Client: The surface the binder covers on large ribosomal subunit protein eL31 is mostly helical, with a short strand and some loop, and it is rich in lysine and arginine.

The target sequence is: MAPAKKGGEKKKGRSAINEVVTREYTINIHKRIHGVGFKKRAPRALKEIRKFAMKEMGTPDVRIDTRLNKAVWAKGIRNVPYRIRVRLSRKRNEDEDSPNKLYTLVTYVPVTTFKGLQTVNVDEN

The starting nanobody is: QVQLVESGGGLVQPGGSLRLSCAASGFTFSKGFFSWVRQAPGEGFEWVSSINEYGSTADGDSAKGRFTTSRDDAKNTLYLQMSNLQPEDTGVYYCATVVFYGPDDDYDSWGQGTQVTVSS

Co-folded model of the target and the binder:
């Protein structure tokens, strides 16, 4: 009698169901650029935004929307915003030749106040 | 070592055109996020335009409708095509880059600038 019968294939993890997600975050730019010379503040802010998005969304492919870039640079190099509201959208990469299955688009969310803003899931149209 | 070298500046009459170039070396150009920034005499730095790794651009208010930023990844060169130049466009024009390889493996750099003078 062969008691060690293999059952059917075990279920793999459920990693694919929630691969596409959109969340809004507030990023504290000021503490991330503290001590940085004024010529490097805007470039450093962009690097920190990408780093934040990569960490939060788990994708190495992070794409900055041009309006976010404008928000970081538009008031001059010295006047990089202290906080910025962003929308992080993790999406499927349609380029079959890409080594990355998913990417994250970072977009700018204009706000008049940051008081009471929390990280939230959003439904993008 | 990361290097950015601007060129193409000069003296031009109002209404004229110039094309600035920024030759890049020492990093993977296709991963570079580039910006043009200028400084007028006696003023602070003013952002002119940016172009991301995918070719999407954003323009500052002073550049809107007159300047076009482009990149040629095969030549590792960033361009700024300026048209209808006015005296207030006079200044030193810099290219700047941010290169992001990963969370703790990135670079930023500025060139030394090229002088643009718009004078009648």
């Amino acid at each position: 009698m062969a008691p060690a019968k293999k059952g059917g294939e075990k279920k793999k993890g459920r990693s694919a169901i929630n691969e596409v997600v959109t969340r809004e975050y507030t990023i504290n730019i000021h503490k991330r650029i503290h001590g940085v010379g004024f010529k490097k503040r805007a470039p450093r802010a962009l690097k920190e935004i990408r780093k934040f998005a990569m960490k939060e969304m788990g994708t190495p492919d992070v794409r900055i929307d041009t309006r976010l870039n404008k928000a970081v640079w538009a008031k001059g190099i010295r006047n990089v915003p202290y906080r910025i509201r962003v929308r992080l959208s993790r999406k499927r990469n349609e380029d079959e030749d890409s080594p990355n299955k998913l990417y994250t688009l970072v977009t700018y969310v204009p706000v008049t106040t940051f008081k009471g803003l929390q990280t939230v899931n959003v439904d993008e149209n | 070592q990361v290097q950015l070298v601007e060129s193409g500046g000069g003296l031009v009459q109002p209404g004229g055109s110039l094309r600035l170039s920024c030759a890049a070396s020492g990093f993977t150009f296709s991963k570079g996020f580039f910006s043009w920034v200028r400084q007028a005499p006696g003023e602070g730095f003013e952002w002119v335009s940016s172009i991301n790794e995918y070719g999407s651009t954003a323009d500052g208010d002073s550049a809107k409708g007159r300047f076009t930023t482009s990149r040629d990844d095969a030549k590792n060169t960033l361009y700024l095509q300026m048209s209808n130049l006015q005296p207030e466009d006079t200044g030193v024009y810099y290219c700047a880059t941010v290169v992001f390889y990963g969370p703790d493996d990135d670079y930023d750099s500025w060139g030394q600038g090229t002088q643009v003078t718009v004078s009648s």

How should I read the comparisons?

Consultant: Every structure and outcome here is computed, and none is measured in a lab. Each variant is compared with the parent sequence, meaning the best design so far. Numbering runs sequentially along each chain and follows no antibody scheme.

Client: What does S35G/E53A do, in the binder's CDR1 and CDR2?

Consultant: The starting nanobody cannot be placed reliably on the target, so neither old residue has contacts to describe. The predicted effect is negative. The variant has no dependable placement either, leaving the decline unexplained, and the starting design remains the parent sequence.

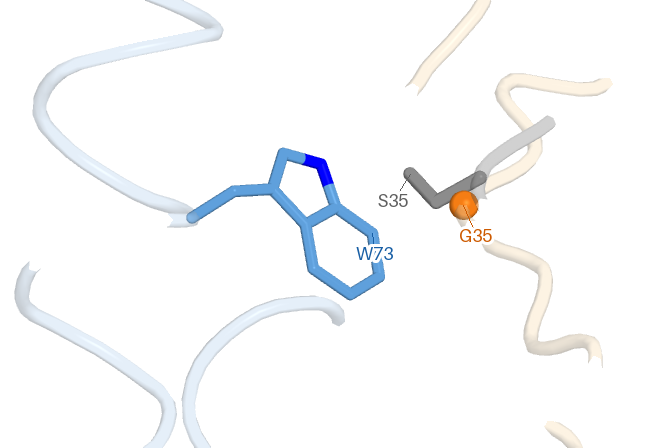
Binder substitution S35G is shown with target W73, with the old side chain gray, the new one orange and the target blue. Here and below, any dashes link polar atoms that lie close in one sampled model; the text goes by what most predictions agree on, which may be fewer bonds.

Client: What about F33H/D108E, in CDR1 and CDR3?

Consultant: Again, the old residues have no trustworthy contacts. This variant is a better predicted binder and becomes the parent sequence. It takes up a defined position: binder H33 rests against target L46 and hydrogen-bonds to N69, while binder E108 lies along target K40, P43 and R44, forming a salt bridge with R44. Histidine offers polar ring atoms that phenylalanine lacks, and glutamate reaches farther than aspartate. Either or both could account for the gain.

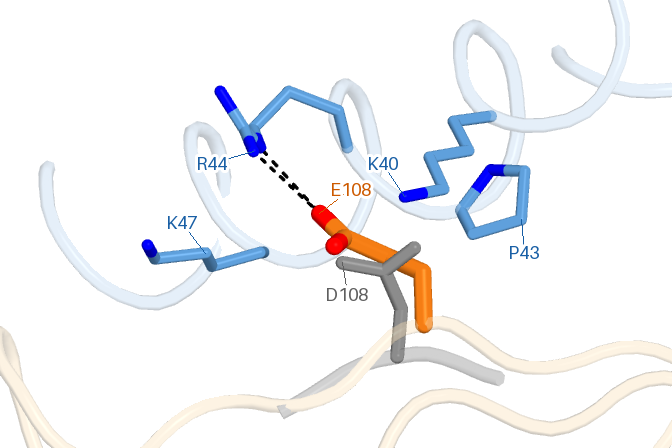
Binder substitution D108E is shown with target K40, P43, R44 and K47.

Client: How does D59Y/P103A fare?

Consultant: Binder D59 in CDR2 only grazes target K70, and P103 in CDR3 only grazes target K51. The pair is predicted to boost binding, and both are carried forward. Y59 has no lasting contact, and A103 just brushes target M54, so the contacts do not explain the improvement.

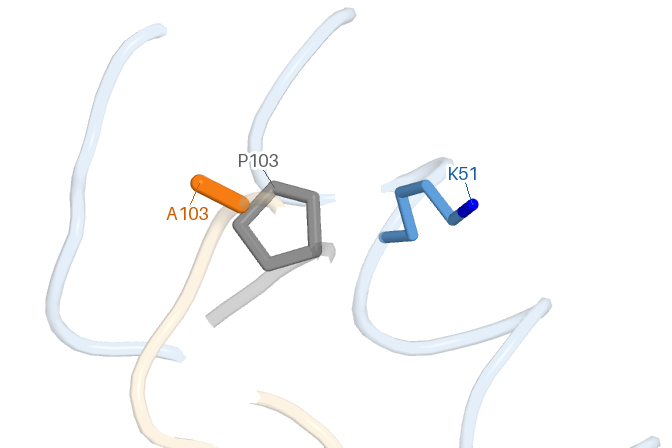
Binder substitution P103A appears with target K51.

Client: And H33F/Y101D?

Consultant: Binder H33 sits against target I64 and N69, hydrogen-bonding to the latter, while Y101 in CDR3 has no consistent partner. The modelled interaction gets weaker, so the parent sequence stands. F33 still meets N69 but loses the hydrogen bond and the I64 contact, and D101 finds no steady partner. The missing bond is a plausible cause, though Y101D may contribute.

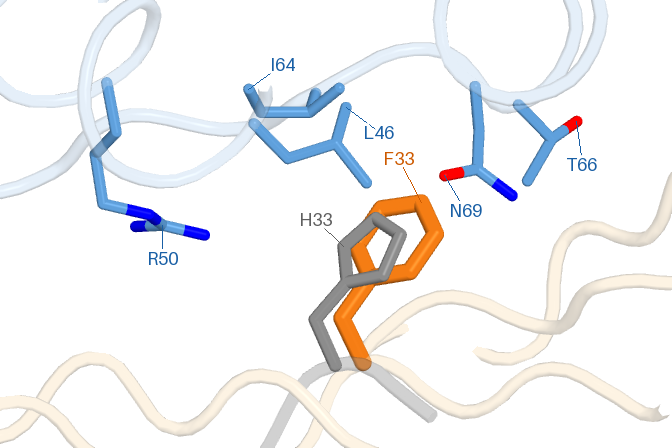
Binder substitution H33F is drawn with target L46, R50, I64, T66 and N69.

Client: What happens with Y107S, in CDR3?

Consultant: Binder Y107 makes only glancing contact with target K47. Predicted binding is essentially unchanged, and the parent sequence keeps tyrosine. S107 has no stable contact, and elsewhere binder S50 loses its hydrogen bond to target N69. The aromatic ring seems to add little in this background.

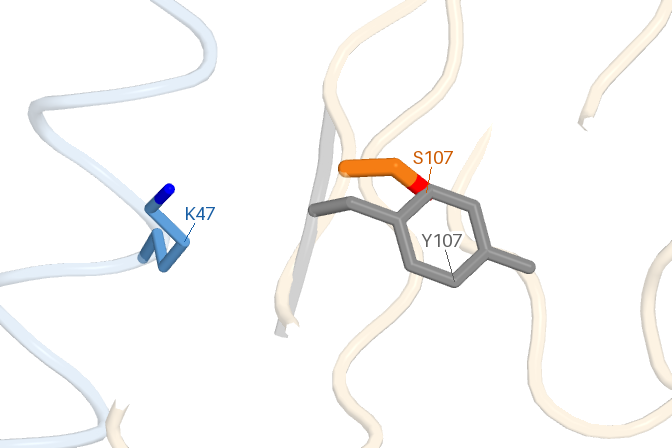
Binder substitution Y107S is shown with target K47.

Client: How about E53R/D106L?

Consultant: Binder E53 in CDR2 forms a salt bridge with target R50, and D106 in CDR3 lies against target K47, with a backbone hydrogen bond to it. The predicted effect is strongly negative, and the pair is dropped. The nanobody no longer has a reliable placement. Removing acidic groups and adding a positive charge probably suits this basic surface badly, although the two substitutions cannot be judged separately.

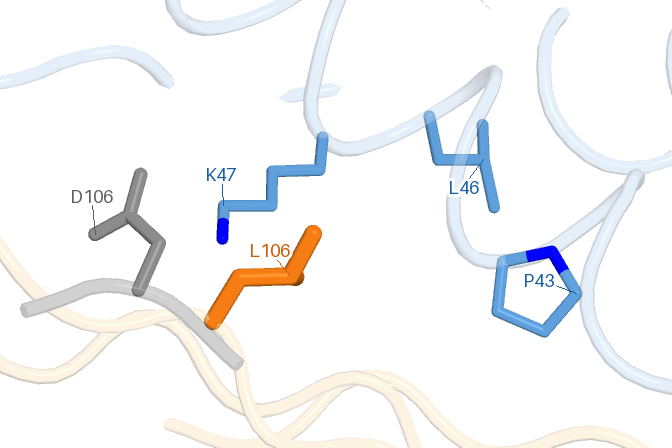
Binder substitution D106L appears with target P43, L46 and K47.

Client: What does S50I do, in CDR2?

Consultant: Binder S50 nestles against target N69 and hydrogen-bonds to it. The variant is a far poorer predicted binder, so serine stays. No credible bound arrangement remains. Isoleucine lacks the hydroxyl and adds branched bulk, probably where there is little room.

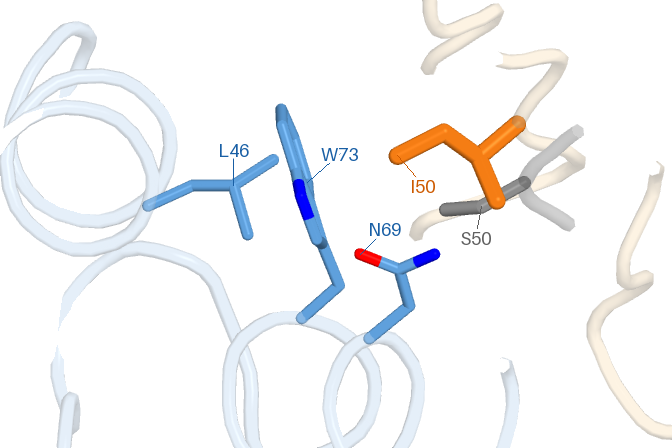
Binder substitution S50I is drawn with target L46, N69 and W73.

Client: And F100V, in CDR3?

Consultant: The ring of binder F100 lies across target R50, K51 and M54. The modelled interaction gets much weaker, and phenylalanine is retained. With valine, the binder's position becomes uncertain. Methionine and the long hydrocarbon stems of arginine and lysine can form a greasy platform, which valine is probably too short to cover.

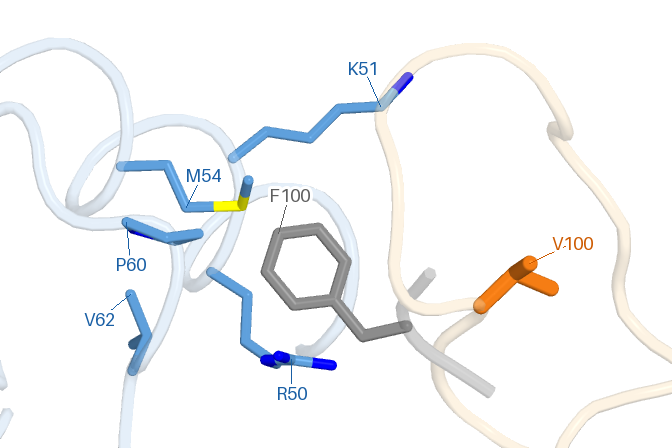
Binder substitution F100V is shown with target R50, K51, M54, P60 and V62.

Client: What comes of N52L, in CDR2?

Consultant: Binder N52 hydrogen-bonds to the backbone of target I64 and leans on T66. The predicted effect is positive, and L52 joins the parent sequence. Leucine contacts target T66 and N69, and its neighbours adjust. Binder H33 trades target I64 for L46, binder S50 stops packing against N69, and binder T57 loses a backbone hydrogen bond to T66. A nonpolar fit here may be worth more than the hydrogen bonds given up.

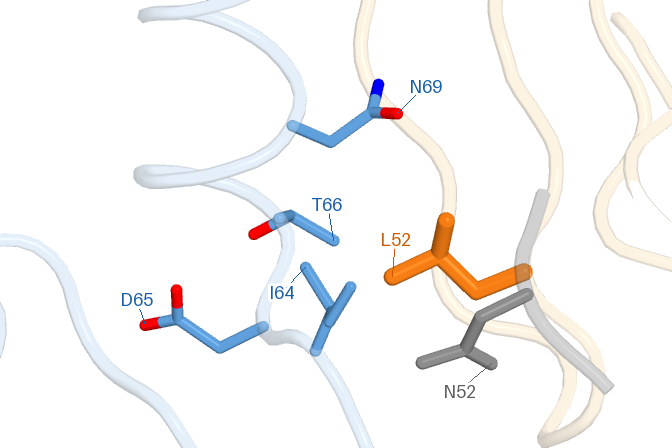
Binder substitution N52L appears with target I64, D65, T66 and N69.

Client: How does S50Q compare?

Consultant: Binder S50 still hydrogen-bonds to target N69. Glutamine is predicted to diminish binding sharply and is not kept. The complex loses its defined arrangement. Since polar glutamine and nonpolar isoleucine both fare badly, their greater size is the likely shared problem.

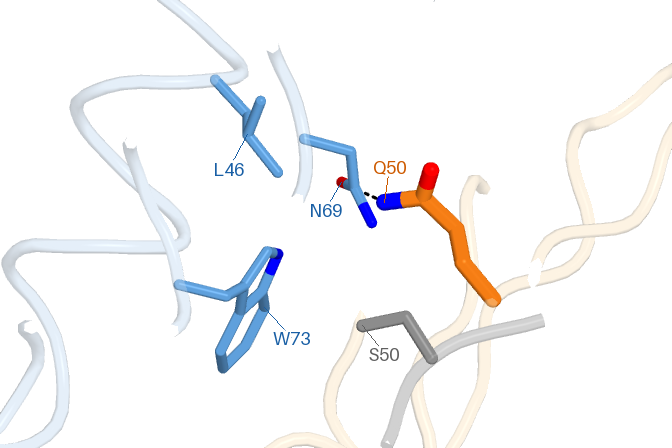
Binder substitution S50Q is drawn with target L46, N69 and W73.

Client: What about F100L/D106S, both in CDR3?

Consultant: In this parent sequence, binder F100 rests on target R50. Binder D106 forms a salt bridge with R50 and meets target K47 through packing and a backbone hydrogen bond. The variant is a poorer predicted binder and is set aside. L100 contacts K47 and R50, S106 touches and hydrogen-bonds to K47, and binder W110 gains contact with target I77. These may not make up for losing the salt bridge, the aromatic ring, or both.

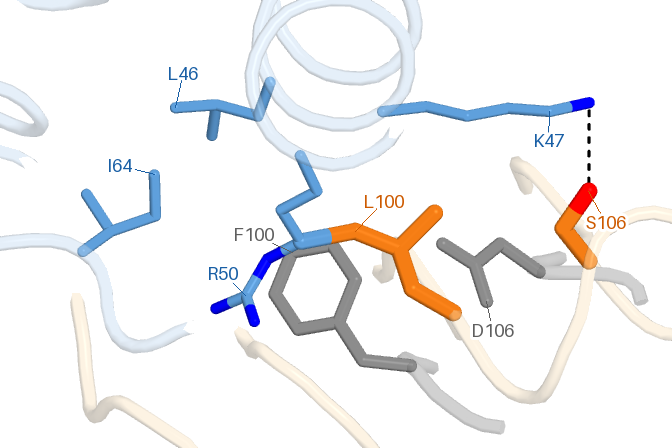
Binder substitutions F100L/D106S are shown with target L46, K47, R50 and I64.

Client: And H33F/L52N, which restores two starting residues?

Consultant: Binder H33 contacts target L46 and N69, with a hydrogen bond to N69, and binder L52 sits against target T66 and N69. The modelled interaction gets far weaker, so neither reversion is kept. The variant cannot be positioned with confidence. That fits the earlier gain from leucine and suggests a role for histidine, without isolating it.

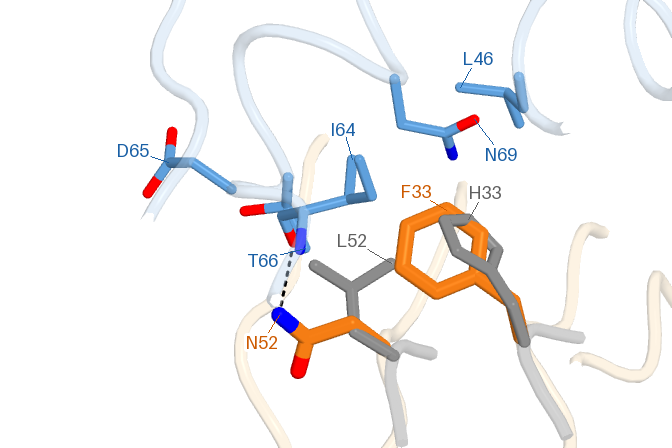
Binder substitutions H33F/L52N appear with target L46, I64, D65, T66 and N69.

Client: What does Y107W do?

Consultant: Binder Y107 only skims target K47. The predicted effect is negative, leaving the parent sequence as it is. W107 also just skims K47, while binder W110 gains contact with target I77 and binder H33 loses its packing against target N69. The larger ring may shift the binder indirectly, but its own contacts offer no explanation.

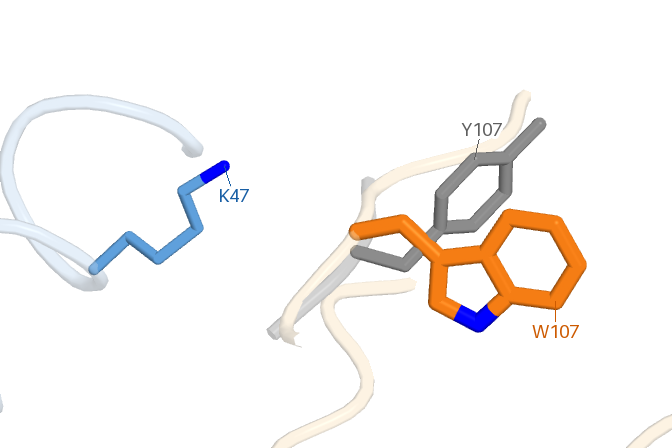
Binder substitution Y107W is drawn with target K47.

Client: How about E108Q?

Consultant: Binder E108 lies on target P43 and forms salt bridges with R44 and K47. The substitution is predicted to diminish binding, so glutamate stays. Q108 makes only faint contact with target K40, P43, R44 and K47. Glutamine is nearly the same size but neutral, which points to the negative charge as the useful feature.

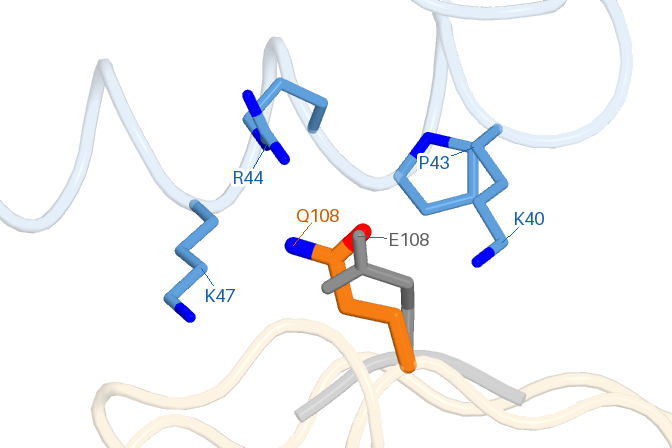
Binder substitution E108Q is shown with target K40, P43, R44 and K47.

Client: What does Y107S do in the present parent sequence?

Consultant: Binder Y107 still has just a marginal contact with target K47. The modelled interaction gets stronger, and S107 is carried forward. Serine likewise only grazes K47, but binder L52 gains packing against target I64. The same substitution is neutral when position 52 is asparagine, so its value appears to depend on the background, perhaps through a small change in how the binder sits.

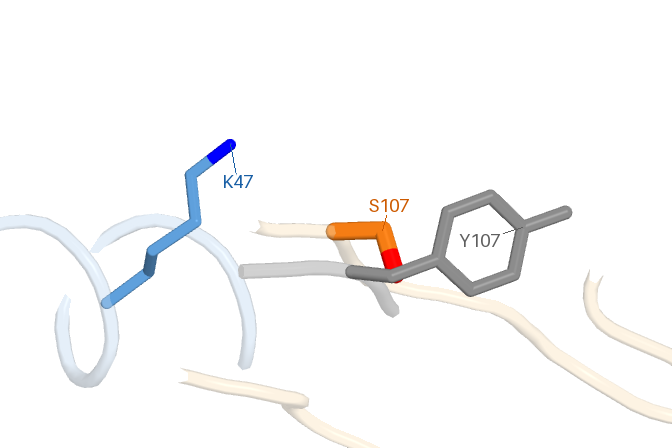
Binder substitution Y107S appears with target K47.

Client: And F100W?

Consultant: Binder F100 now covers target R50, K51, M54 and V62. Tryptophan gives a poorer predicted binder and is not adopted. W100 keeps R50, K51 and M54 and adds a hydrogen bond to the backbone of target P60, but loses V62. Taken with the valine and leucine variants, this suggests that phenylalanine best matches the size and shape of the patch.

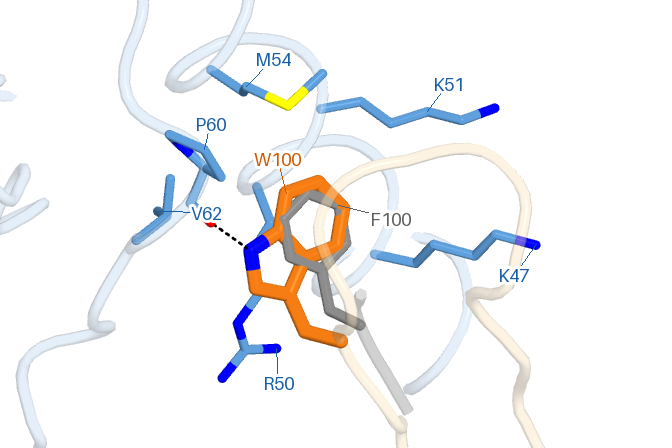
Binder substitution F100W is drawn with target K47, R50, K51, M54, P60 and V62.

Client: What happens with L52N/S56N, both in CDR2?

Consultant: Binder L52 presses on target I64, and binder S56 lightly touches target T66. The pair is predicted to diminish binding greatly and is discarded. N52 only brushes target D61, V62 and R63, while N56 settles against R63. Elsewhere, binder S35 loses its hydrogen bond to target W73, and binder F100 loses target V62. The binder seems to shift, plausibly for lack of leucine, though S56N may share responsibility.

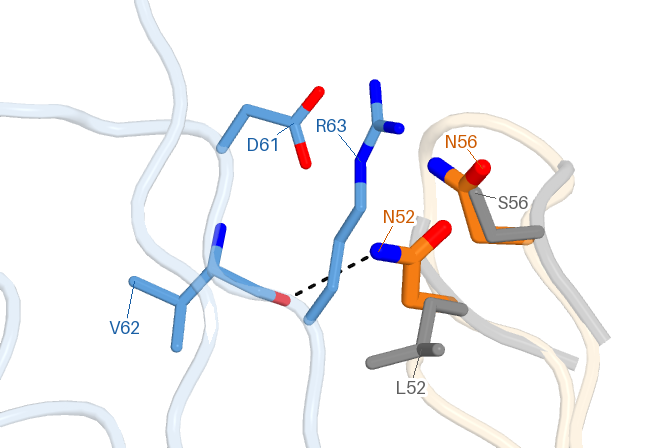
Binder substitutions L52N/S56N are shown with target D61, V62 and R63, with the old binder laid onto the new pose.

Client: How does Y54F fare, in the same loop?

Consultant: Binder Y54 hydrogen-bonds to target D61 and lies against R63. The predicted effect is negative, and tyrosine is retained. F54 keeps the R63 contact but loses the hydrogen bond. Only the hydroxyl differs, so that bond probably matters.

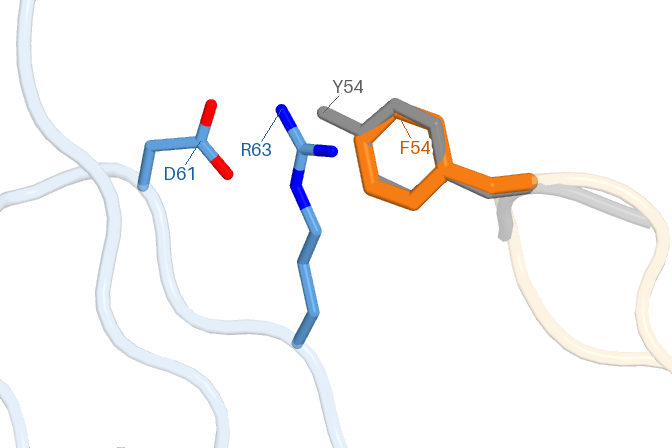
Binder substitution Y54F appears with target D61 and R63.

Client: Which design is best overall?

Consultant: It carries F33H/N52L/D59Y/P103A/Y107S/D108E and is a far better predicted binder than the start, with a confidently modelled interface.

Its sequence is: QVQLVESGGGLVQPGGSLRLSCAASGFTFSKGHFSWVRQAPGEGFEWVSSILEYGSTAYGDSAKGRFTTSRDDAKNTLYLQMSNLQPEDTGVYYCATVVFYGADDDSESWGQGTQVTVSS

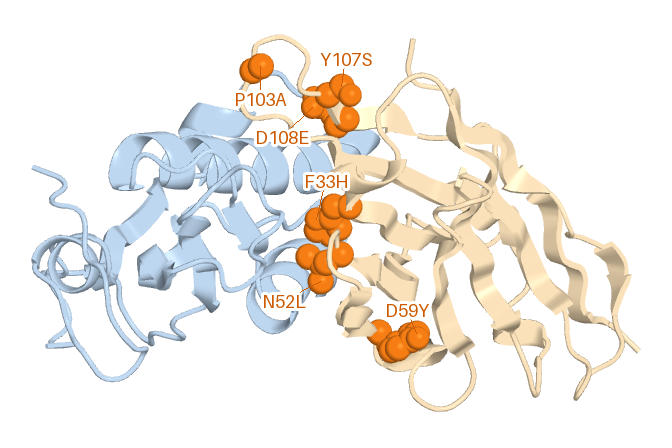
The whole final complex is shown with the target pale blue, the binder pale orange and the side chains that differ from the start as orange spheres.

Client: So what does this target want from a binder?

Consultant: The predictions favor acidic residues facing its basic helix, with binder E53 at target R50, D106 at target K47, and E108 at target R44 and K47. They favor well-fitted nonpolar side chains too, with binder F100 over target R50, K51, M54 and V62, and binder L52 on target I64. Target N69 takes hydrogen bonds from binder H33 and the small S50, while target D61 takes one from binder Y54.

In the model, the binder's framework extends the interface. V37 and W47, along with S35 of CDR1, meet target W73, binder F45 and W110 cover target K39 and I77, and binder D61 pairs with target K70. No variant tests those framework positions.

On the binder, the predictions argue against enlarging position 50, making 100 smaller or larger, returning 52 to asparagine, removing the hydroxyl at 54, or stripping away the acidic groups that face the helix. At 107 they disfavor tryptophan and prefer a small serine once L52 is present.